Designing a nanobody against a KOW domain-containing protein

The starting design was a nanobody (VHH) that lay across a surface made mostly of β-strands on a KOW domain-containing protein from Jimgerdemannia flammicorona.

Target sequence: MHGLKVRVIRHRRTVTPYKDGIHDKHKGQVLRVDNSRRTCCVQLLEGRLSVLKSISWDHLEPVQPRKYEKVKVIKGEFRGRLGELCWTNENDGLVRFMETSEYKFVNMVDLAKYLGNKM

Starting nanobody: EVQLLESGGGLVQPGGSLRLSCAASGRIPKNNAMAWFRQAPGKERELVSEIFSSGLINYADSVKGRFTISRDNSKNTLYLQMNSLKPEDTAVYYCNALQFYNRRLWRYWGQGTLVTVSS

This is the structural model for those sequences.
Amino acid sequence: MHGLKVRVIRHRRTVTPYKDGIHDKHKGQVLRVDNSRRTCCVQLLEGRLSVLKSISWDHLEPVQPRKYEKVKVIKGEFRGRLGELCWTNENDGLVRFMETSEYKFVNMVDLAKYLGNKM
Amino acid sequence: EVQLLESGGGLVQPGGSLRLSCAASGRIPKNNAMAWFRQAPGKERELVSEIFSSGLINYADSVKGRFTISRDNSKNTLYLQMNSLKPEDTAVYYCNALQFYNRRLWRYWGQGTLVTVSS
């Protein structure tokens, strides 16, 4: 999750809002990940612009990238790889992977917008 | 199938300029990219620059600010303007076409043109 652009959502299982819903649907950048607690530190980029110091993964969903944006593969064969979204037709994305310069088609639902600095 | 013919290579002094051309003939689908790669003696072929039919342009870090890629769609010709040339730019430069349709990729290569940067 590090570096992803995310949206604050109601809890995936309980449907309860995060902090009474004051940040619902607002987008932010994941700054840090705590794997043992399954939480993130998120800098909001909308709304109150707060830093959410410890928000559960279950309150976050990835933002889908647009073409020409940096991406991370979050599911499937290429999970964890970084690249650039070079072309898309809604369902399919052509990604050039950063480390290998290879081009591969990836399902758009398996891509997340990446705001980190590793590219 | 597409055929690629490079021209414009030669011998130039450090700090000089060259303009490479690549004439493409044959069928060129709407979804495509063209690129310049180079290969120096004893090294692997590396991407120099690419331009997608969508308008996306990328450069290798080593050439940013010195090289400019462009294409003339009316002539199906790819160009590389190379300025402030360095001895490290000495290589065979290859034109490359990437075509993609229905999640399939095709790559085509020219024969290359030699660029030598030497005092």
């Amino acid at each position: 999750m590090h570096g992803l652009k995310v949206r604050v959502i109601r809890h995936r299982r309980t449907v309860t809002p995060y902090k009474d819903g004051i940040h619902d649907k607002h987008k932010g950048q994941v700054l840090r990940v705590d794997n043992s607690r399954r939480t993130c530190c998120v800098q909001l980029l909308e709304g109150r612009l707060s830093v959410l110091k410890s928000i559960s993964w279950d309150h976050l969903e990835p933002v889908q990238p647009r073409k020409y944006e940096k991406v991370k593969v979050i599911k499937g064969e290429f999970r964890g790889r970084l690249g650039e979204l070079c072309w898309t037709n809604e369902n399919d994305g052509l990604v050039r992977f950063m480390e290998t310069s290879e081009y591969k088609f990836v399902n758009m639902v398996d891509l997340a917008k990446y705001l980190g600095n590793k590219m | 199938e597409v055929q690629l013919l490079e021209s414009g290579g030669g011998l130039v002094q450090p700090g000089g300029s060259l303009r490479l051309s690549c004439a493409a003939s044959g069928r060129i689908p709407k979804n495509n990219a063209m690129a310049w790669f180079r290969q120096a003696p004893g090294k692997e072929r590396e991407l120099v620059s690419e331009i997608f039919s969508s308008g996306l342009i990328n450069y290798a870090d080593s050439v940013k600010g010195r090289f400019t890629i462009s294409r003339d769609n009316s002539k199906n010709t790819l160009y590389l303007q190379m300025n402030s040339l360095k001895p490290e730019d000495t290589a065979v430069y290859y034109c490359n076409a990437l075509q993609f349709y229905n999640r399939r990729l095709w790559r085509y290569w020219g024969q290359g043109t030699l660029v030598t940067v030497s005092s």

All structures and outcomes here were predicted computationally, and none was tested by experiment. Numbering is sequential along each chain and follows no antibody scheme. Mutations always refer to the binder.

In the binder's CDR2, E50 formed a salt bridge with target R96 and a hydrogen bond to target Y103. Binder F52 rested on target C86 and Y103, binder L56 lay against target Y68 and C86, and binder S54 hydrogen-bonded to that same Y68.

In CDR3, L98 and R107 both leaned on target Y103. Binder F100 met target W87, L94 and F105, while binder L105 covered target L94, Y103 and F105. Binder R103 touched target F105 and formed a salt bridge with target D92. This design was the first baseline, meaning the best design so far, on which each new one was built.

1. F52L+L105I ranked worse than the baseline. The pair removed an aromatic ring from target C86 and Y103 and shifted a side-chain branch beside target L94, Y103 and F105. No reliable binding mode emerged, and neither mutation could be blamed individually.

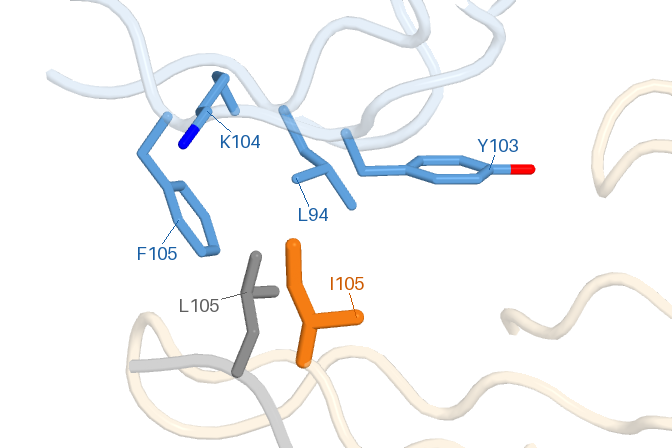
L105I near target L94, Y103, K104 and F105, with the old side chain gray, the new one orange and target residues blue. Here and below, any dashes link polar atoms that lie close in one sampled model; the discussion ignores those that don't recur across predictions.

2. With R104G+R107P, the modelled interface deteriorated sharply, leaving no dependable pose. Binder R104 had only grazed target F105, whereas binder R107 had rested on target Y103. Glycine loosens a backbone and proline restricts it, so the shape of CDR3 may have changed.

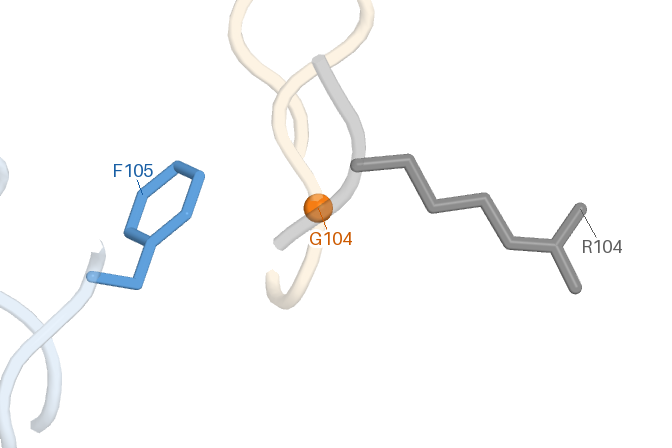
R104G beside target F105.

3. S54D+F100Y ranked far worse, and the binder could not be placed with confidence. Aspartate put a charge where serine had hydrogen-bonded to target Y68, and tyrosine added a hydroxyl among target W87, L94 and F105. Either group could be costly to bury without a partner.

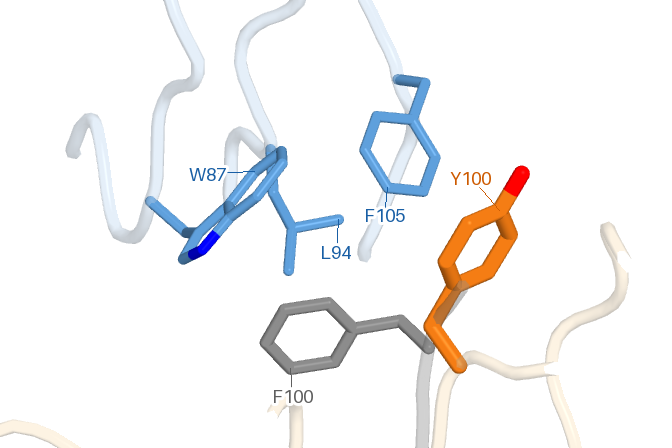
F100Y laid onto the baseline pose, with target W87, L94 and F105.

4. E50I+F100L was expected to reduce affinity greatly. Isoleucine could not reproduce glutamate's polar bonds to target R96 and Y103, and leucine offered target W87, L94 and F105 less surface than phenylalanine. Both losses were plausible causes, though there was no trustworthy pose to inspect.

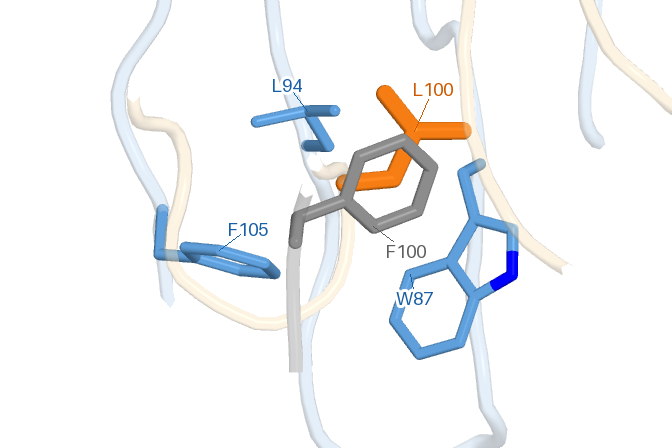
F100L superimposed on the baseline pose, among target W87, L94 and F105.

5. S54Y+L105G also ranked far worse, with its placement unresolved. A bulky ring replaced the small serine next to target Y68, while glycine removed the side chain covering target L94, Y103 and F105. Crowding, a cavity or both may have resulted.

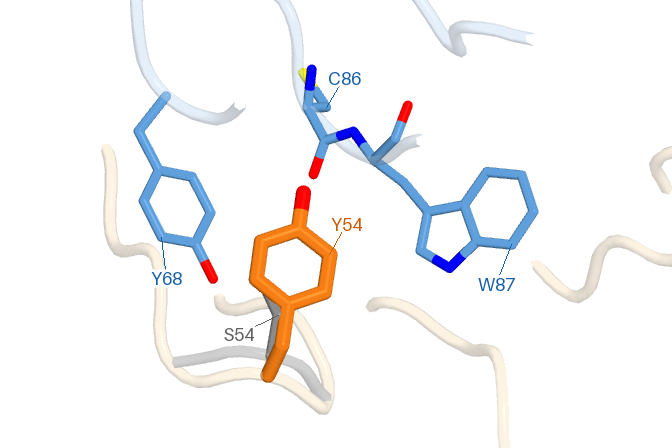
S54Y laid onto the baseline pose, near target Y68, C86 and W87.

6. The modelled interface deteriorated greatly with F100I+R104K, and no convincing complex formed. Lysine preserved the charge at a position that scarcely reached target F105. Losing the ring against target W87, L94 and F105 therefore seemed the likelier cause, although it was not tested alone.

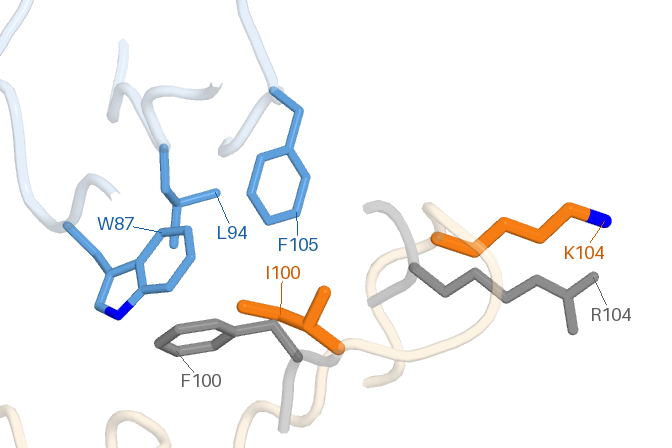
F100I+R104K overlaid on the baseline pose, with target W87, L94 and F105.

7. R103K+R107F ranked far below the baseline and gave no reliable pose. Lysine kept the charge that had paired with target D92, but lacked arginine's flat group, which can donate several hydrogen bonds. Phenylalanine removed a charge beside target Y103. Their effects could not be separated.

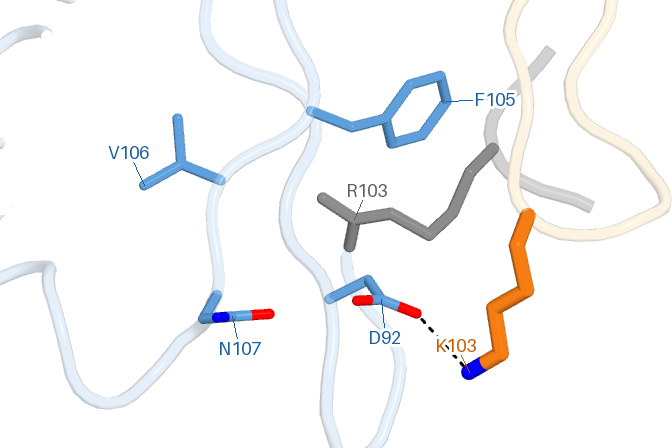
R103K with target D92, F105, V106 and N107.

8. F52M+R107T was expected to reduce affinity substantially. Both original side chains had touched target Y103, and the phenylalanine also met target C86. Flexible methionine and short threonine may have covered this surface less well, but their contacts remained uncertain.

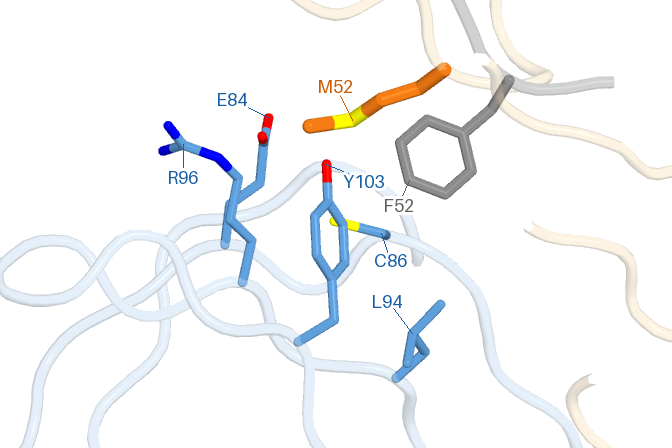
F52M among target E84, C86, L94, R96 and Y103.

9. L98I alone ranked far worse, leaving the binder without a credible placement. Leucine had packed against target Y103. Isoleucine is the same size but branches nearer the backbone, which suggested that this position depended on shape as well as hydrophobicity.

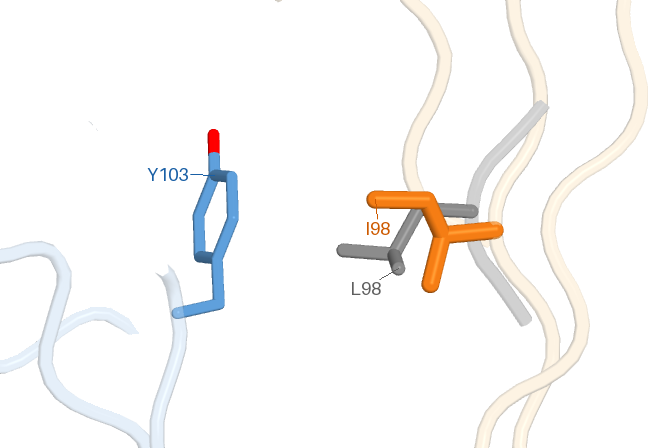
L98I laid onto the baseline pose beside target Y103.

10. With N58W+L105I, the modelled interface improved, and this design became the baseline. Asparagine had only brushed target E84 and R96, whereas tryptophan lay against that arginine, a favorable neighbor for a broad aromatic ring. Binder I105 retained leucine's contacts and added target K104. Since L105I also appeared in the lower-ranked design 1, tryptophan was a plausible source of the gain, but neither mutation was isolated.

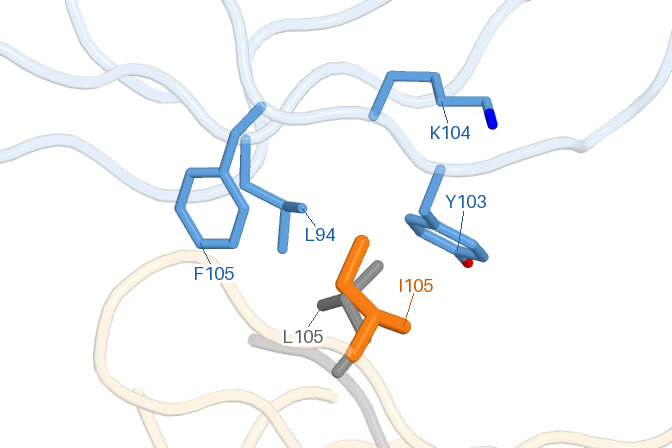
L105I with target L94, Y103, K104 and F105.

11. E50D+F52L ranked far worse than the new baseline, with no dependable binding mode. Aspartate kept the charge but was one carbon shorter, perhaps too short to engage target R96 and Y103. Leucine simultaneously removed the ring resting on target C86.

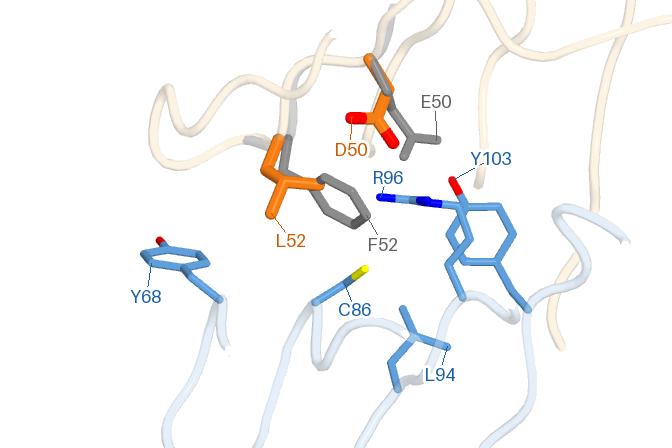
E50D+F52L overlaid on the baseline pose, with target Y68, C86, L94, R96 and Y103.

12. G55E+Y101R was expected to enhance affinity, and both mutations were carried forward. Binder E55 packed against target Y68, where glycine had made no lasting contact. Binder position 101 had no steady partner before or after, so contacts did not explain any contribution from it. Elsewhere, binder F52 gained contacts with target L94 and Y103, and binder W58 hydrogen-bonded to target E84. Binder L47, S54 and R107 lost their respective interactions with target R96, Y68 and Y103, suggesting that the interface had resettled.

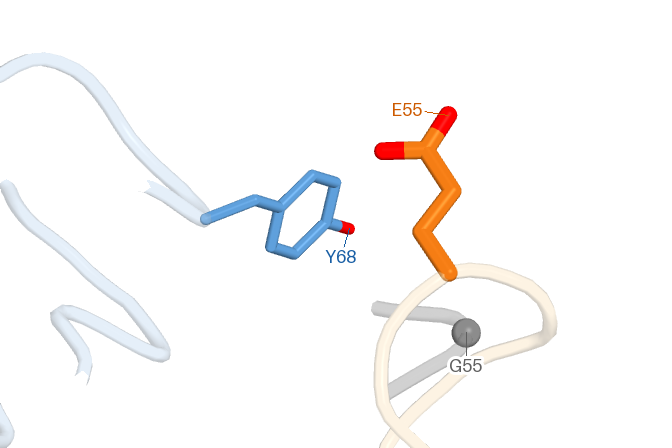
G55E beside target Y68, with the old binder laid onto the new pose.

13. S53G+W58T ranked worse. Threonine still touched target R96 but lost tryptophan's hydrogen bond to target E84 and its packing against target E84 and C86. Glycine gave up only a marginal contact with target Y68. The missing ring seemed the larger loss, though added loop flexibility may have mattered.

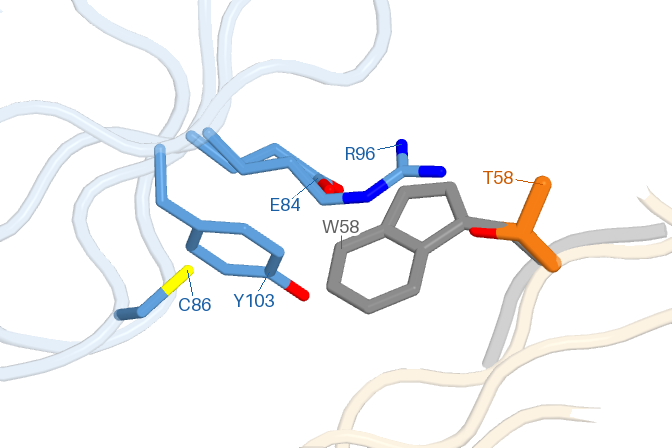
W58T with target E84, C86, R96 and Y103.

14. A33D+E50Q made the modelled interface deteriorate severely, and the pose became uncertain. Glutamine could still donate and accept hydrogen bonds, but could not form the salt bridge to target R96. Aspartate introduced a charge in CDR1, where alanine had just reached target Y103. Either might have been responsible.

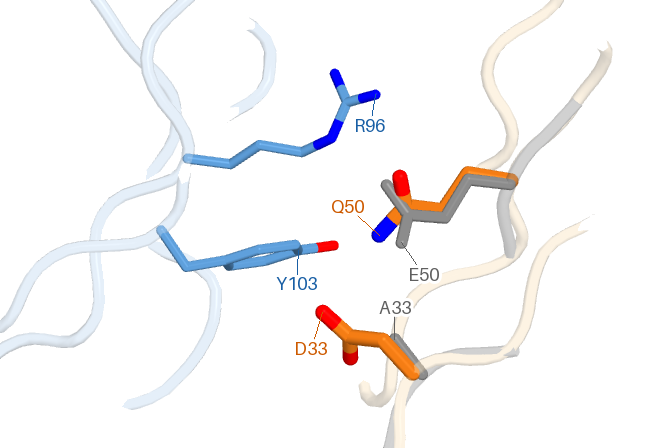
A33D+E50Q laid onto the baseline pose, with target R96 and Y103.

15. N31D ranked better and was kept. In CDR1, asparagine had made only glancing contact with target W87. Aspartate packed against that ring and formed a salt bridge with target K67, a loop residue. Because this lone mutation hardly altered size, charge complementarity was the likely explanation.

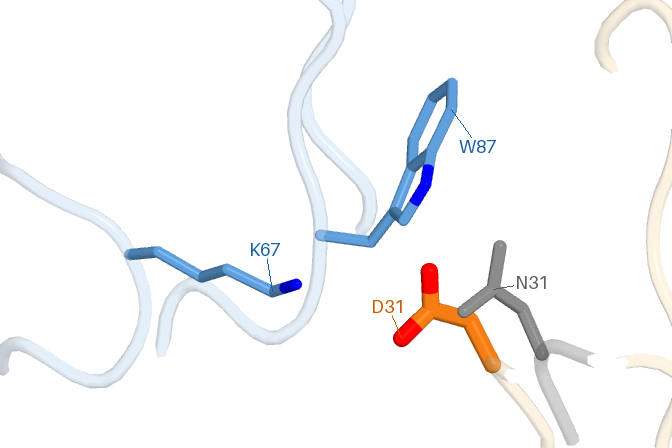
N31D beside target K67 and W87.

16. L98F+R107L was expected to reduce affinity sharply and yielded no reliable complex. Binder R107 by then only skimmed target S101 and Y103, while binder L98 still sat against that tyrosine. A poor fit for the larger phenylalanine would agree with design 9, although R107L could also have contributed.

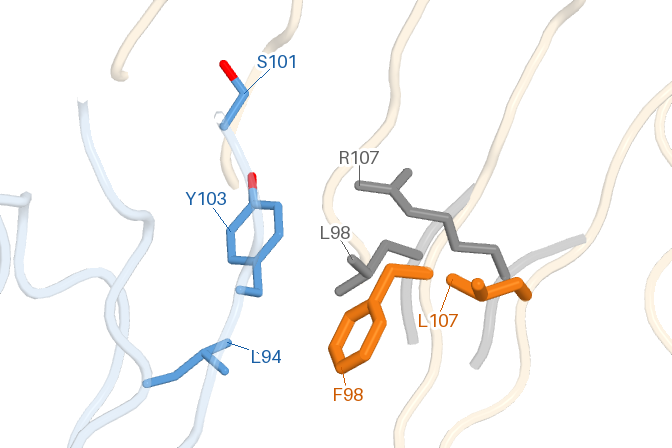
L98F+R107L overlaid on the baseline pose, with target L94, S101 and Y103.

Design 15 was the best overall, carrying N31D+G55E+N58W+Y101R+L105I. It ranked far better than the start, and its interface was predicted with confidence.

Final nanobody: EVQLLESGGGLVQPGGSLRLSCAASGRIPKDNAMAWFRQAPGKERELVSEIFSSELIWYADSVKGRFTISRDNSKNTLYLQMNSLKPEDTAVYYCNALQFRNRRIWRYWGQGTLVTVSS

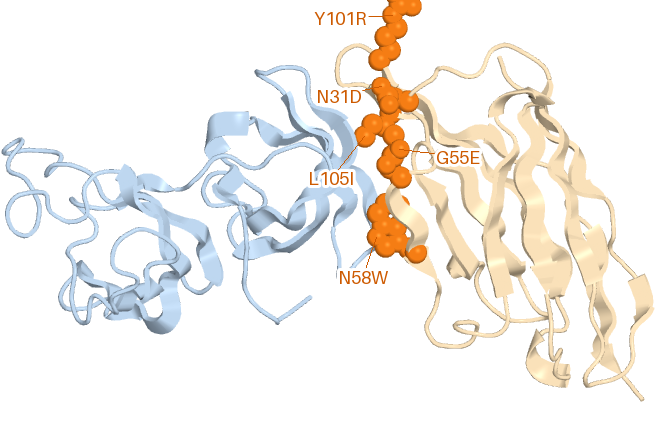
The whole final complex, with the target pale blue, the binder pale orange and side chains that differ from the start as orange spheres.

For this target, the predictions favored a closely fitted hydrophobic center. Aromatic binder residues F52 and F100, with aliphatic L56, L98 and I105, covered target Y68, C86, W87, L94, Y103 and F105. Complementary charges accompanied them: binder D31 paired with target K67, binder E50 with target R96, and binder R103 with target D92. The preferred designs also placed a large aromatic, binder W58, against target E84, C86 and R96, and used binder E55 to reach target Y68.

The predictions argued against reshaping binder L98, shortening or neutralizing binder E50, replacing binder F52, F100 or R103, shrinking binder W58, and putting glycine or proline into CDR3. Every design that replaced binder R107 also ranked far worse, despite its modest contacts. Apart from L98I, these cautions came from paired mutations, so they are less certain for any single position.